Reshaping a minibinder against a Vibrio AraC family regulator

A glutamate, carrying its negative charge among tyrosine and tryptophan rings, marks the site we are looking at. It belongs to our target, an AraC family transcriptional regulator from an unclassified Vibrio.

Here is the target: METQLFKPSALAYKRVTGPYGENYELPCEQLYQWSEEKGVADSQWIFVYRDDPQVTSPQDCRTDICLLVPDDTEITGIVSKAHFDGGRYAFIRKVINDKSEYPLMWQQLLREAGKQFEWDDDRTCVCFELYHSYDMETHIADVSFCIAVK

And here is our starting minibinder, 68 residues in three helices: SEEEEILDRQQALMFQILMIQLVKHAGLDPEALAEVKRGTYELVAEAYDESKNPEIKRRAAEIMKIAQ

Computed backbone of the complex, before any changes:
């Protein structure tokens, strides 16, 4: 199974609080417009789901919609700043044509990575979806499903 | 044991990740969602069954019963 070494970087993000899968469109548009204004529109997009829905009510679940931006990027205004630790991630990349594929790809990733690696759960972004492309009309996406490994 | 603690943390993370996907896609076919949930229990049981510690391997059998 493939791994990729990510460089440490700044994390520019919009946080969505509420049921997972809902209300992502406006924050994504805001982050995109911000990225153009800051000259970082070519940055990588990651989605980080912060809370366990088994013990966190839907109204309190947090999704961080993020760009991995250069450390010297000025992050001000409607966008929040954090640090991306980088490091080694195990991943599977697939063009997703239907959203029913997302749970299956995560299951495949966790099975394969669980057999080959010790996971690193001390990172601030332990697992994420990395979007290489997303078509807003068809919802077809080129996605890497990533988990931190030691 | 240290091994058991590592497996318990990984198992908790597996359930968290897969439950996020089920909630996020709650409008999916109920049979497809049920298969993902059953597959999650099987995945967790496989991880415990690979241990050389007999007590940890015994937990794999308990988890597999839930998957049925």

Every structure and outcome here comes from computation, and nothing is measured at the bench. Each trial alters the best design so far, which we call the template.

We begin with Q16R and A26S. The binder's Q16 rests against target D52, while A26, in a loop, has no lasting partner. Under these changes, predicted binding is better, and both enter the template. R16 stays against D52 and hydrogen-bonds to the backbone of target R50. A positive charge plausibly suits this acidic loop, though S26 may contribute too.

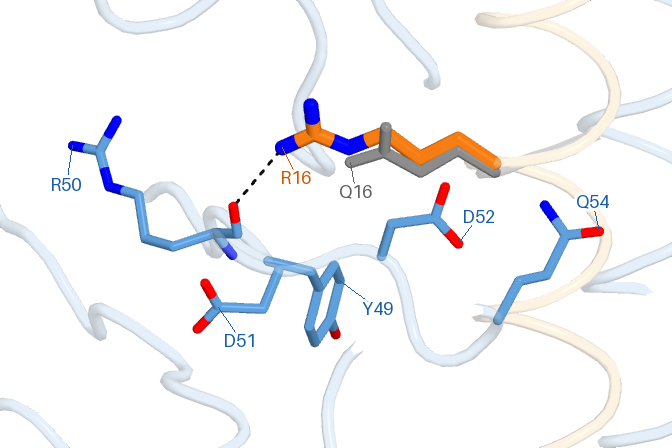
Q16R near target R50, D51 and D52, with the old side chain gray, the new one orange and target residues blue. Each close-up shows one of several predicted models, with close polar atoms joined by dashes; the text counts only contacts that most of the models share.

Next come V23I and K24R. V23 touches target Y20 and P53; K24 meets target Y20, G21 and Y49 and forms a salt bridge with that glutamate, E129. Swap in the pair and the binder ends up far weaker in the prediction. R24 keeps those partners and adds a hydrogen bond to target Y131, but I23 loses Y20, and binder L28 and V36 lose contacts. The larger side chains may shift the fit.

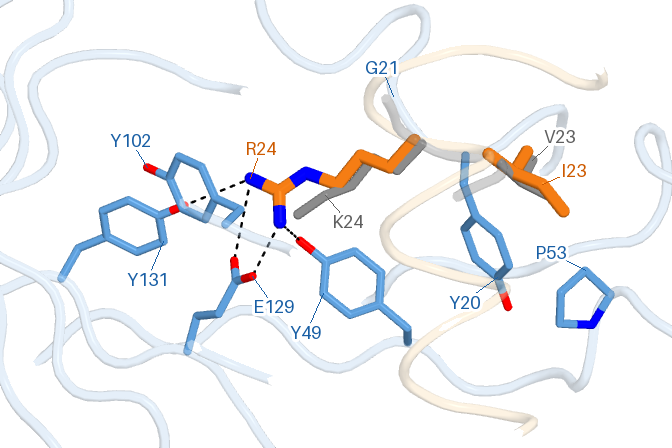
K24R and V23I beside target Y20, Y49, P53, E129 and Y131.

The binder's F15 only grazes target Q54. If we introduce F15Q, we see looser predicted binding. Glutamine grazes the same residue, so the contacts offer no explanation.

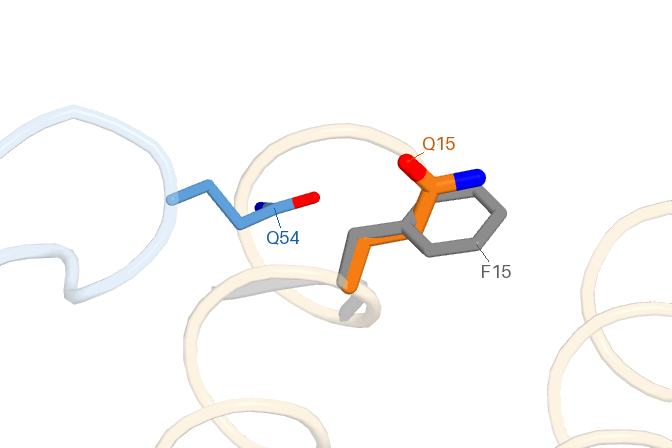
F15Q beside target Q54.

Now take Q21E with L43I. Q21 lies against target P103 and W106 and hydrogen-bonds to E129, while L43, on the second helix, touches target R111. Under this pair, computed binding is far worse. I43 adds target Q107 and E21 hydrogen-bonds to W106, but the new carboxylate sits close to E129. Repulsion is a likely cause, though the two changes are not separated.

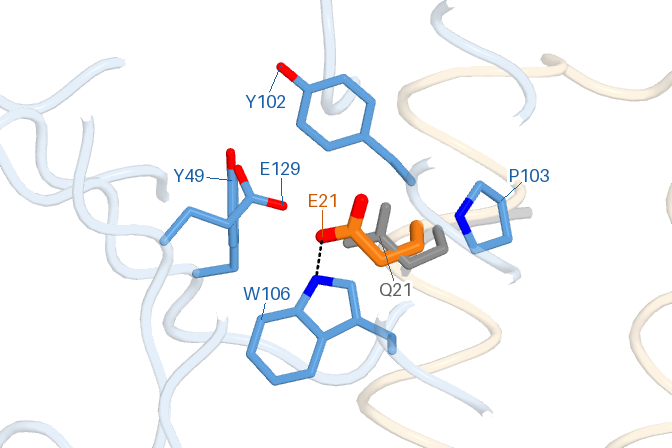
Q21E among target P103, W106 and E129.

This trial combines H25D and E46Q. H25 leans on target Y102 and P103, and E46 hardly reaches target R111. Swap them in and we have a far weaker predicted binder. D25 trades Y102 for target K99, and binder L28 leaves target K99 and S100. Perhaps a short acid cannot replace a ring against the tyrosine.

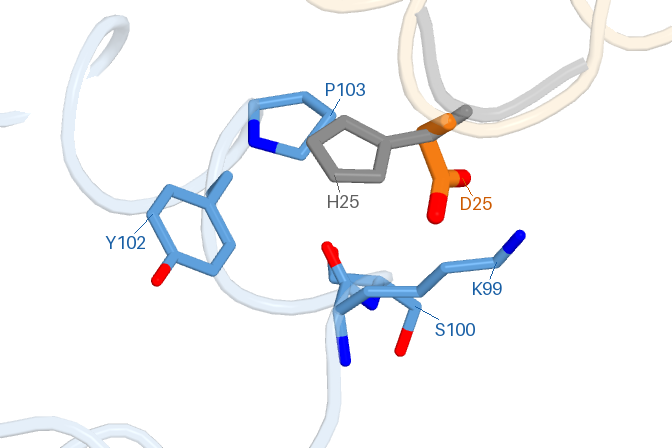
H25D near target K99, Y102 and P103.

Binder Q10 contacts target W119, and F15, remember, skims target Q54. If we introduce Q10W and F15Y, modelled binding loosens. Y15 still skims Q54, while W10 spreads across target L110, G114, W119 and I147, and binder M14 loses W119. The big ring may displace a useful neighbor, or losing F15 may again be costly.

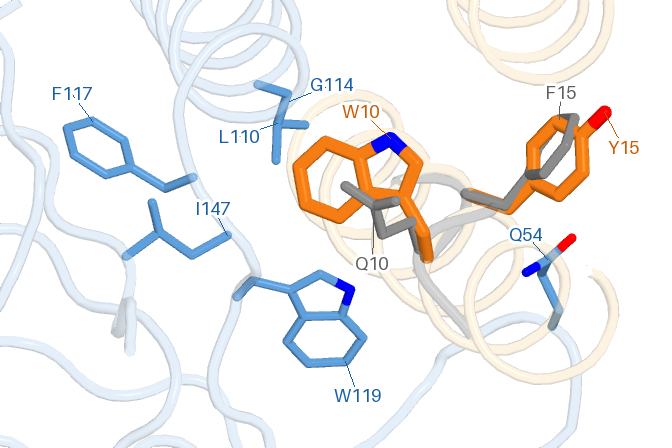
Q10W and F15Y with target Q54, L110, G114, W119 and I147.

With Q21G and L43G we return to the glutamine facing target E129 and the leucine on target R111. Under these changes, predicted binding is far worse. The binder cannot be placed reliably, so we have no contacts to read. Glycine removes both side chains and probably destabilizes their helices too.

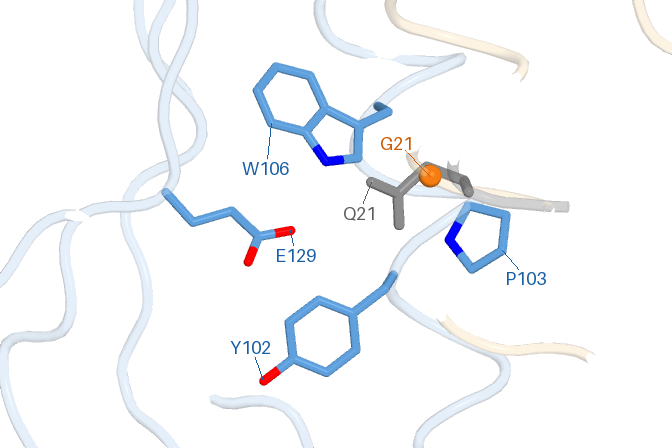
Q21G with target P103, W106 and E129.

Consider Q10K with I20T. Q10 sits on target W119, and I20 on target Y20, Y49 and P53. Swap in both and the binder is predicted to be stronger, giving us a new template. K10 keeps W119 and hydrogen-bonds to the backbone of target G114, while the smaller T20 keeps both tyrosines. Binder L13 gains target V126, and R16 exchanges its backbone bond for contact with target D51. Either change could be helping the helix settle.

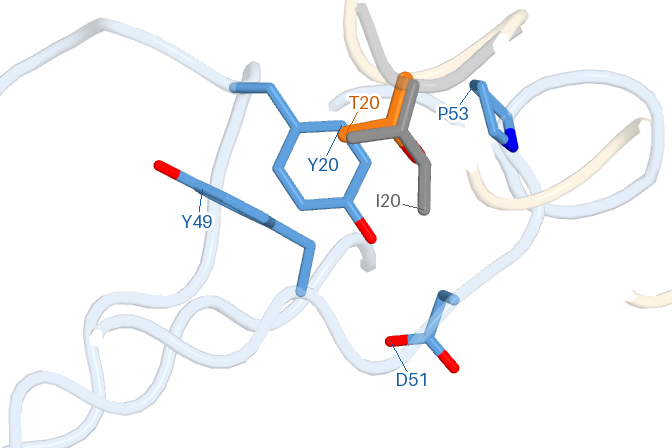
I20T beside target Y20, Y49 and P53.

The binder's R9 forms a salt bridge with target D121. If we introduce R9H, what we see is much tighter predicted binding, and the change joins the template. H9 both rests against D121 and hydrogen-bonds to it. Binder I6, L13 and E35 gain target E118, I147 and L104 respectively, although L13 and L18 give up other contacts. The compact ring may let this end of the helix sit closer.

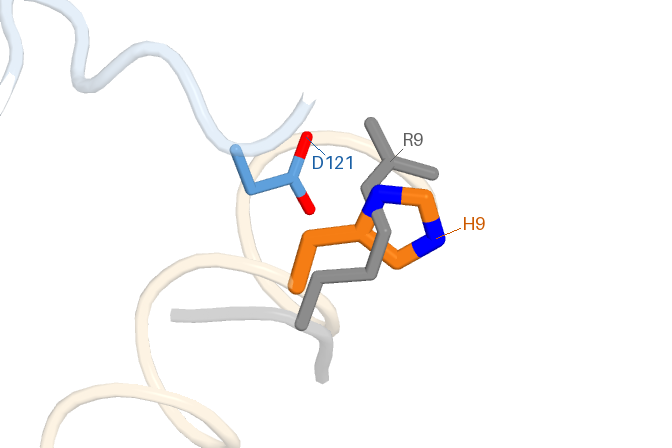
R9H beside target D121.

K10Y replaces the lysine that touches target W119 and bonds to the G114 backbone. Under this change, computed binding is far worse. Tyrosine keeps W119 but loses the hydrogen bond, and binder I6 leaves target E118. This suggests that reaching that backbone matters more here than aromatic surface, which fits the tryptophan trial too.

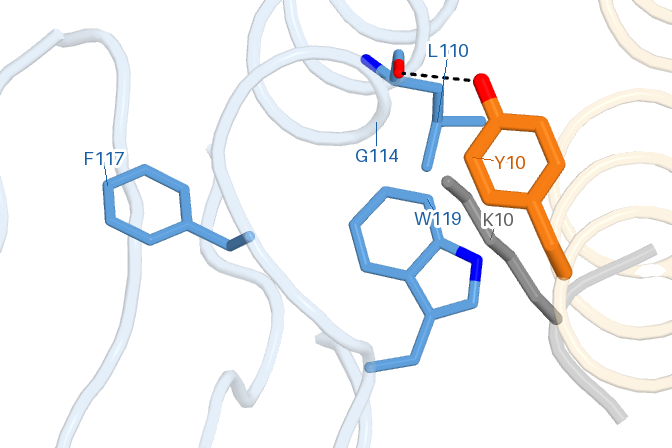
K10Y near target G114 and W119.

Now for I6 itself, which lies against target E118. Swap in I6V and the design is expected to bind much like the template, so we keep isoleucine. Valine scarcely reaches E118, suggesting that this contact contributes little.

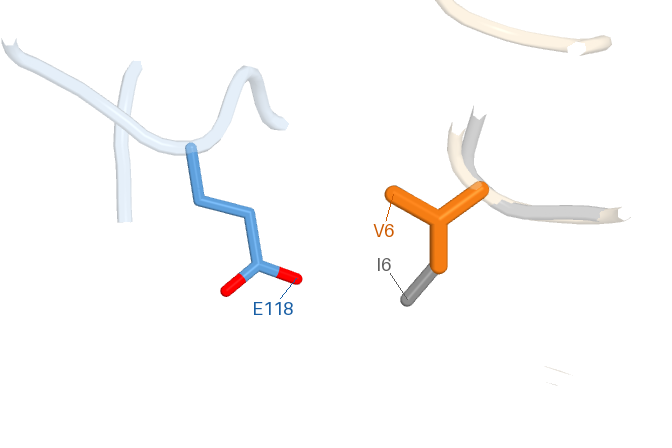
I6V beside target E118.

Binder M19 touches target P53, and binder E35 touches target L104. If we introduce M19W and E35F, predicted binding holds about steady, and the template stays. Both rings keep those partners, and W19 adds target Q54. Target E129 loses its bond to binder Q21 but pairs with K24, so gains and losses may cancel.

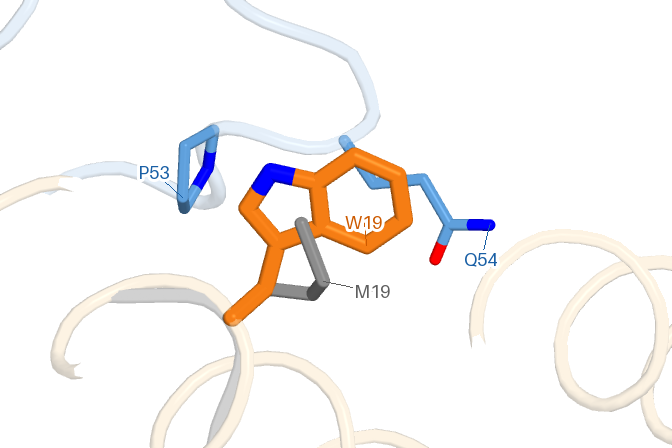
M19W beside target P53 and Q54.

On the third helix, R59 makes a salt bridge to target D52 and hydrogen bonds to target Q54. Under R59Y, modelled binding is far worse. Tyrosine only brushes that loop, and binder E62 also loses its bond to Q54. Arginine's charge and reach seem to hold this polar network together.

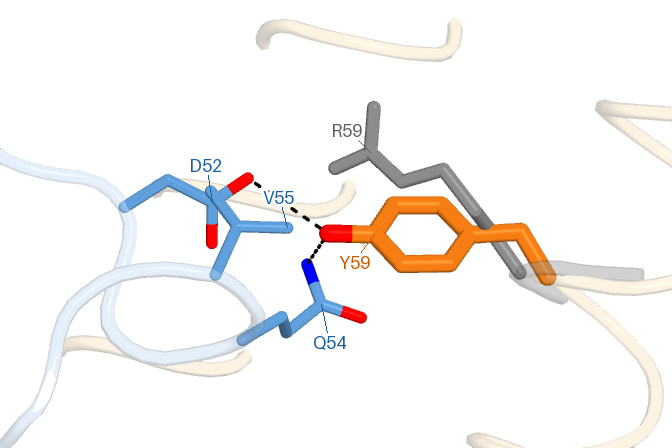
R59Y near target D52, Q54 and V55.

Next we pair V23I with I63M. In this template, V23 touches target P53 and I63 touches target Q54. Swap these in and the predicted binder ends up far weaker. I23 keeps P53, but M63 has no stable partner, and binder L13 moves off target V126 and I147. Both trials containing V23I fare badly, which casts suspicion on it, though neither isolates it.

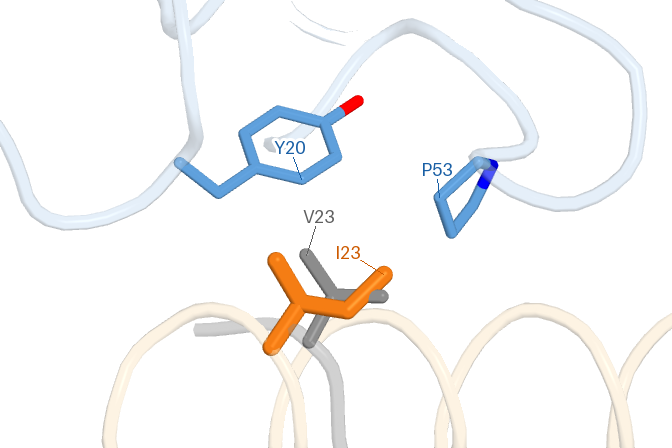
V23I beside target Y20 and P53.

Binder E35 rests on target L104, and binder E62 hydrogen-bonds to target Q54. If we introduce E35L and E62V, we see roughly steady computed binding, and neither is kept. L35 holds on to L104, while V62 gives up the hydrogen bond. That bond may be dispensable, unless leucine compensates.

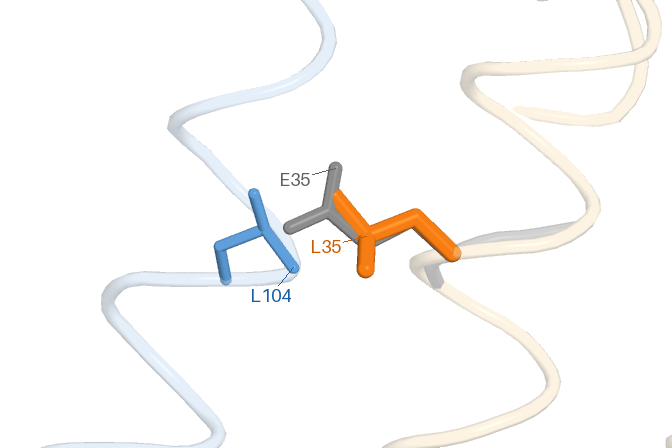
E35L beside target L104.

Take H25F with E42D. H25 lies against target Y102 and P103, and E42 just skims target R111. Under this pair, predicted binding is essentially unaffected, and the template stands. D42 makes no lasting contact, while F25 keeps both of histidine's partners and adds target K99. Set beside the aspartate trial, this suggests that a ring suits position 25.

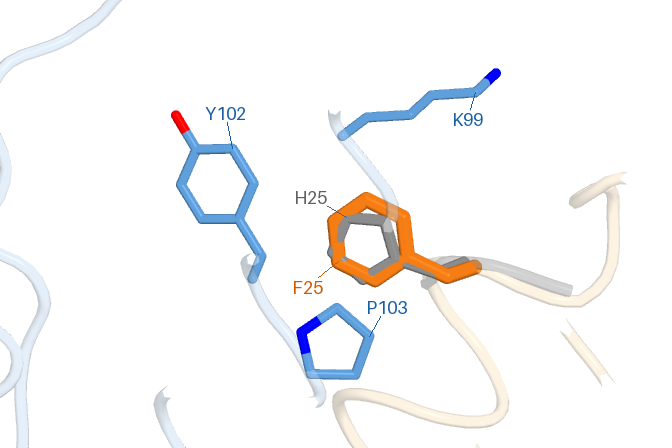
H25F among target K99, Y102 and P103.

Now combine F15Q with V36F. F15 grazes target Q54; V36 touches target P103 and has a backbone hydrogen bond with target Q107. Swap in both and the binder comes out far weaker in the prediction. F36 adds packing against Q107, but binder I6, L13 and R16 lose target E118, I147 and D51. The ring may tilt the binder, although F15Q is already unfavorable alone.

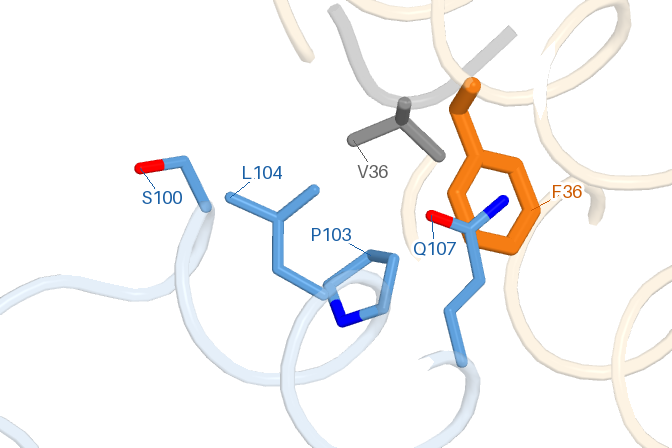
V36F near target P103, L104 and Q107.

Our best design therefore carries R9H, Q10K, Q16R, I20T and A26S, and is predicted to bind far better than the start.

Here is its sequence: SEEEEILDHKQALMFRILMTQLVKHSGLDPEALAEVKRGTYELVAEAYDESKNPEIKRRAAEIMKIAQ

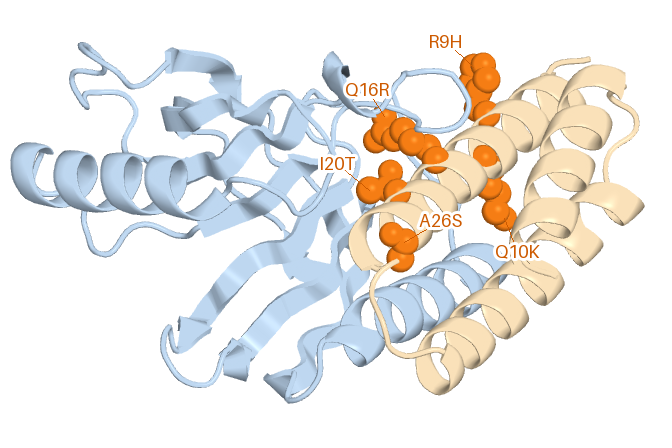
The final complex, with the target pale blue, the binder pale orange and the changed side chains as orange spheres.

So what does this target want? The predictions favor a first helix with a hydrophobic middle, where binder L13, M14, I17 and L18, never varied here, cover the target's patch around W106, L110 and W119. Around it they favor well-placed polar groups: histidine at 9 for target D121, lysine at 10 for the target's G114 backbone, and arginine at 59, and probably 16, for the acidic loop around target D52. On the evidence of paired changes, they also favor neutral glutamine at 21 facing target E129, small side chains at 20 and 23, lysine at 24 and a ring at 25.

Binder positions 6, 19, 35, 42 and 62 appear tolerant. The predictions argue against tyrosine at 10 or 59 and against replacing F15, and, less certainly, against acids at 21 or 25, bulk at 36 and glycines within the helices. Throughout, they favor side chains that suit their partners and leave their neighbors well seated over those that simply touch more of the target.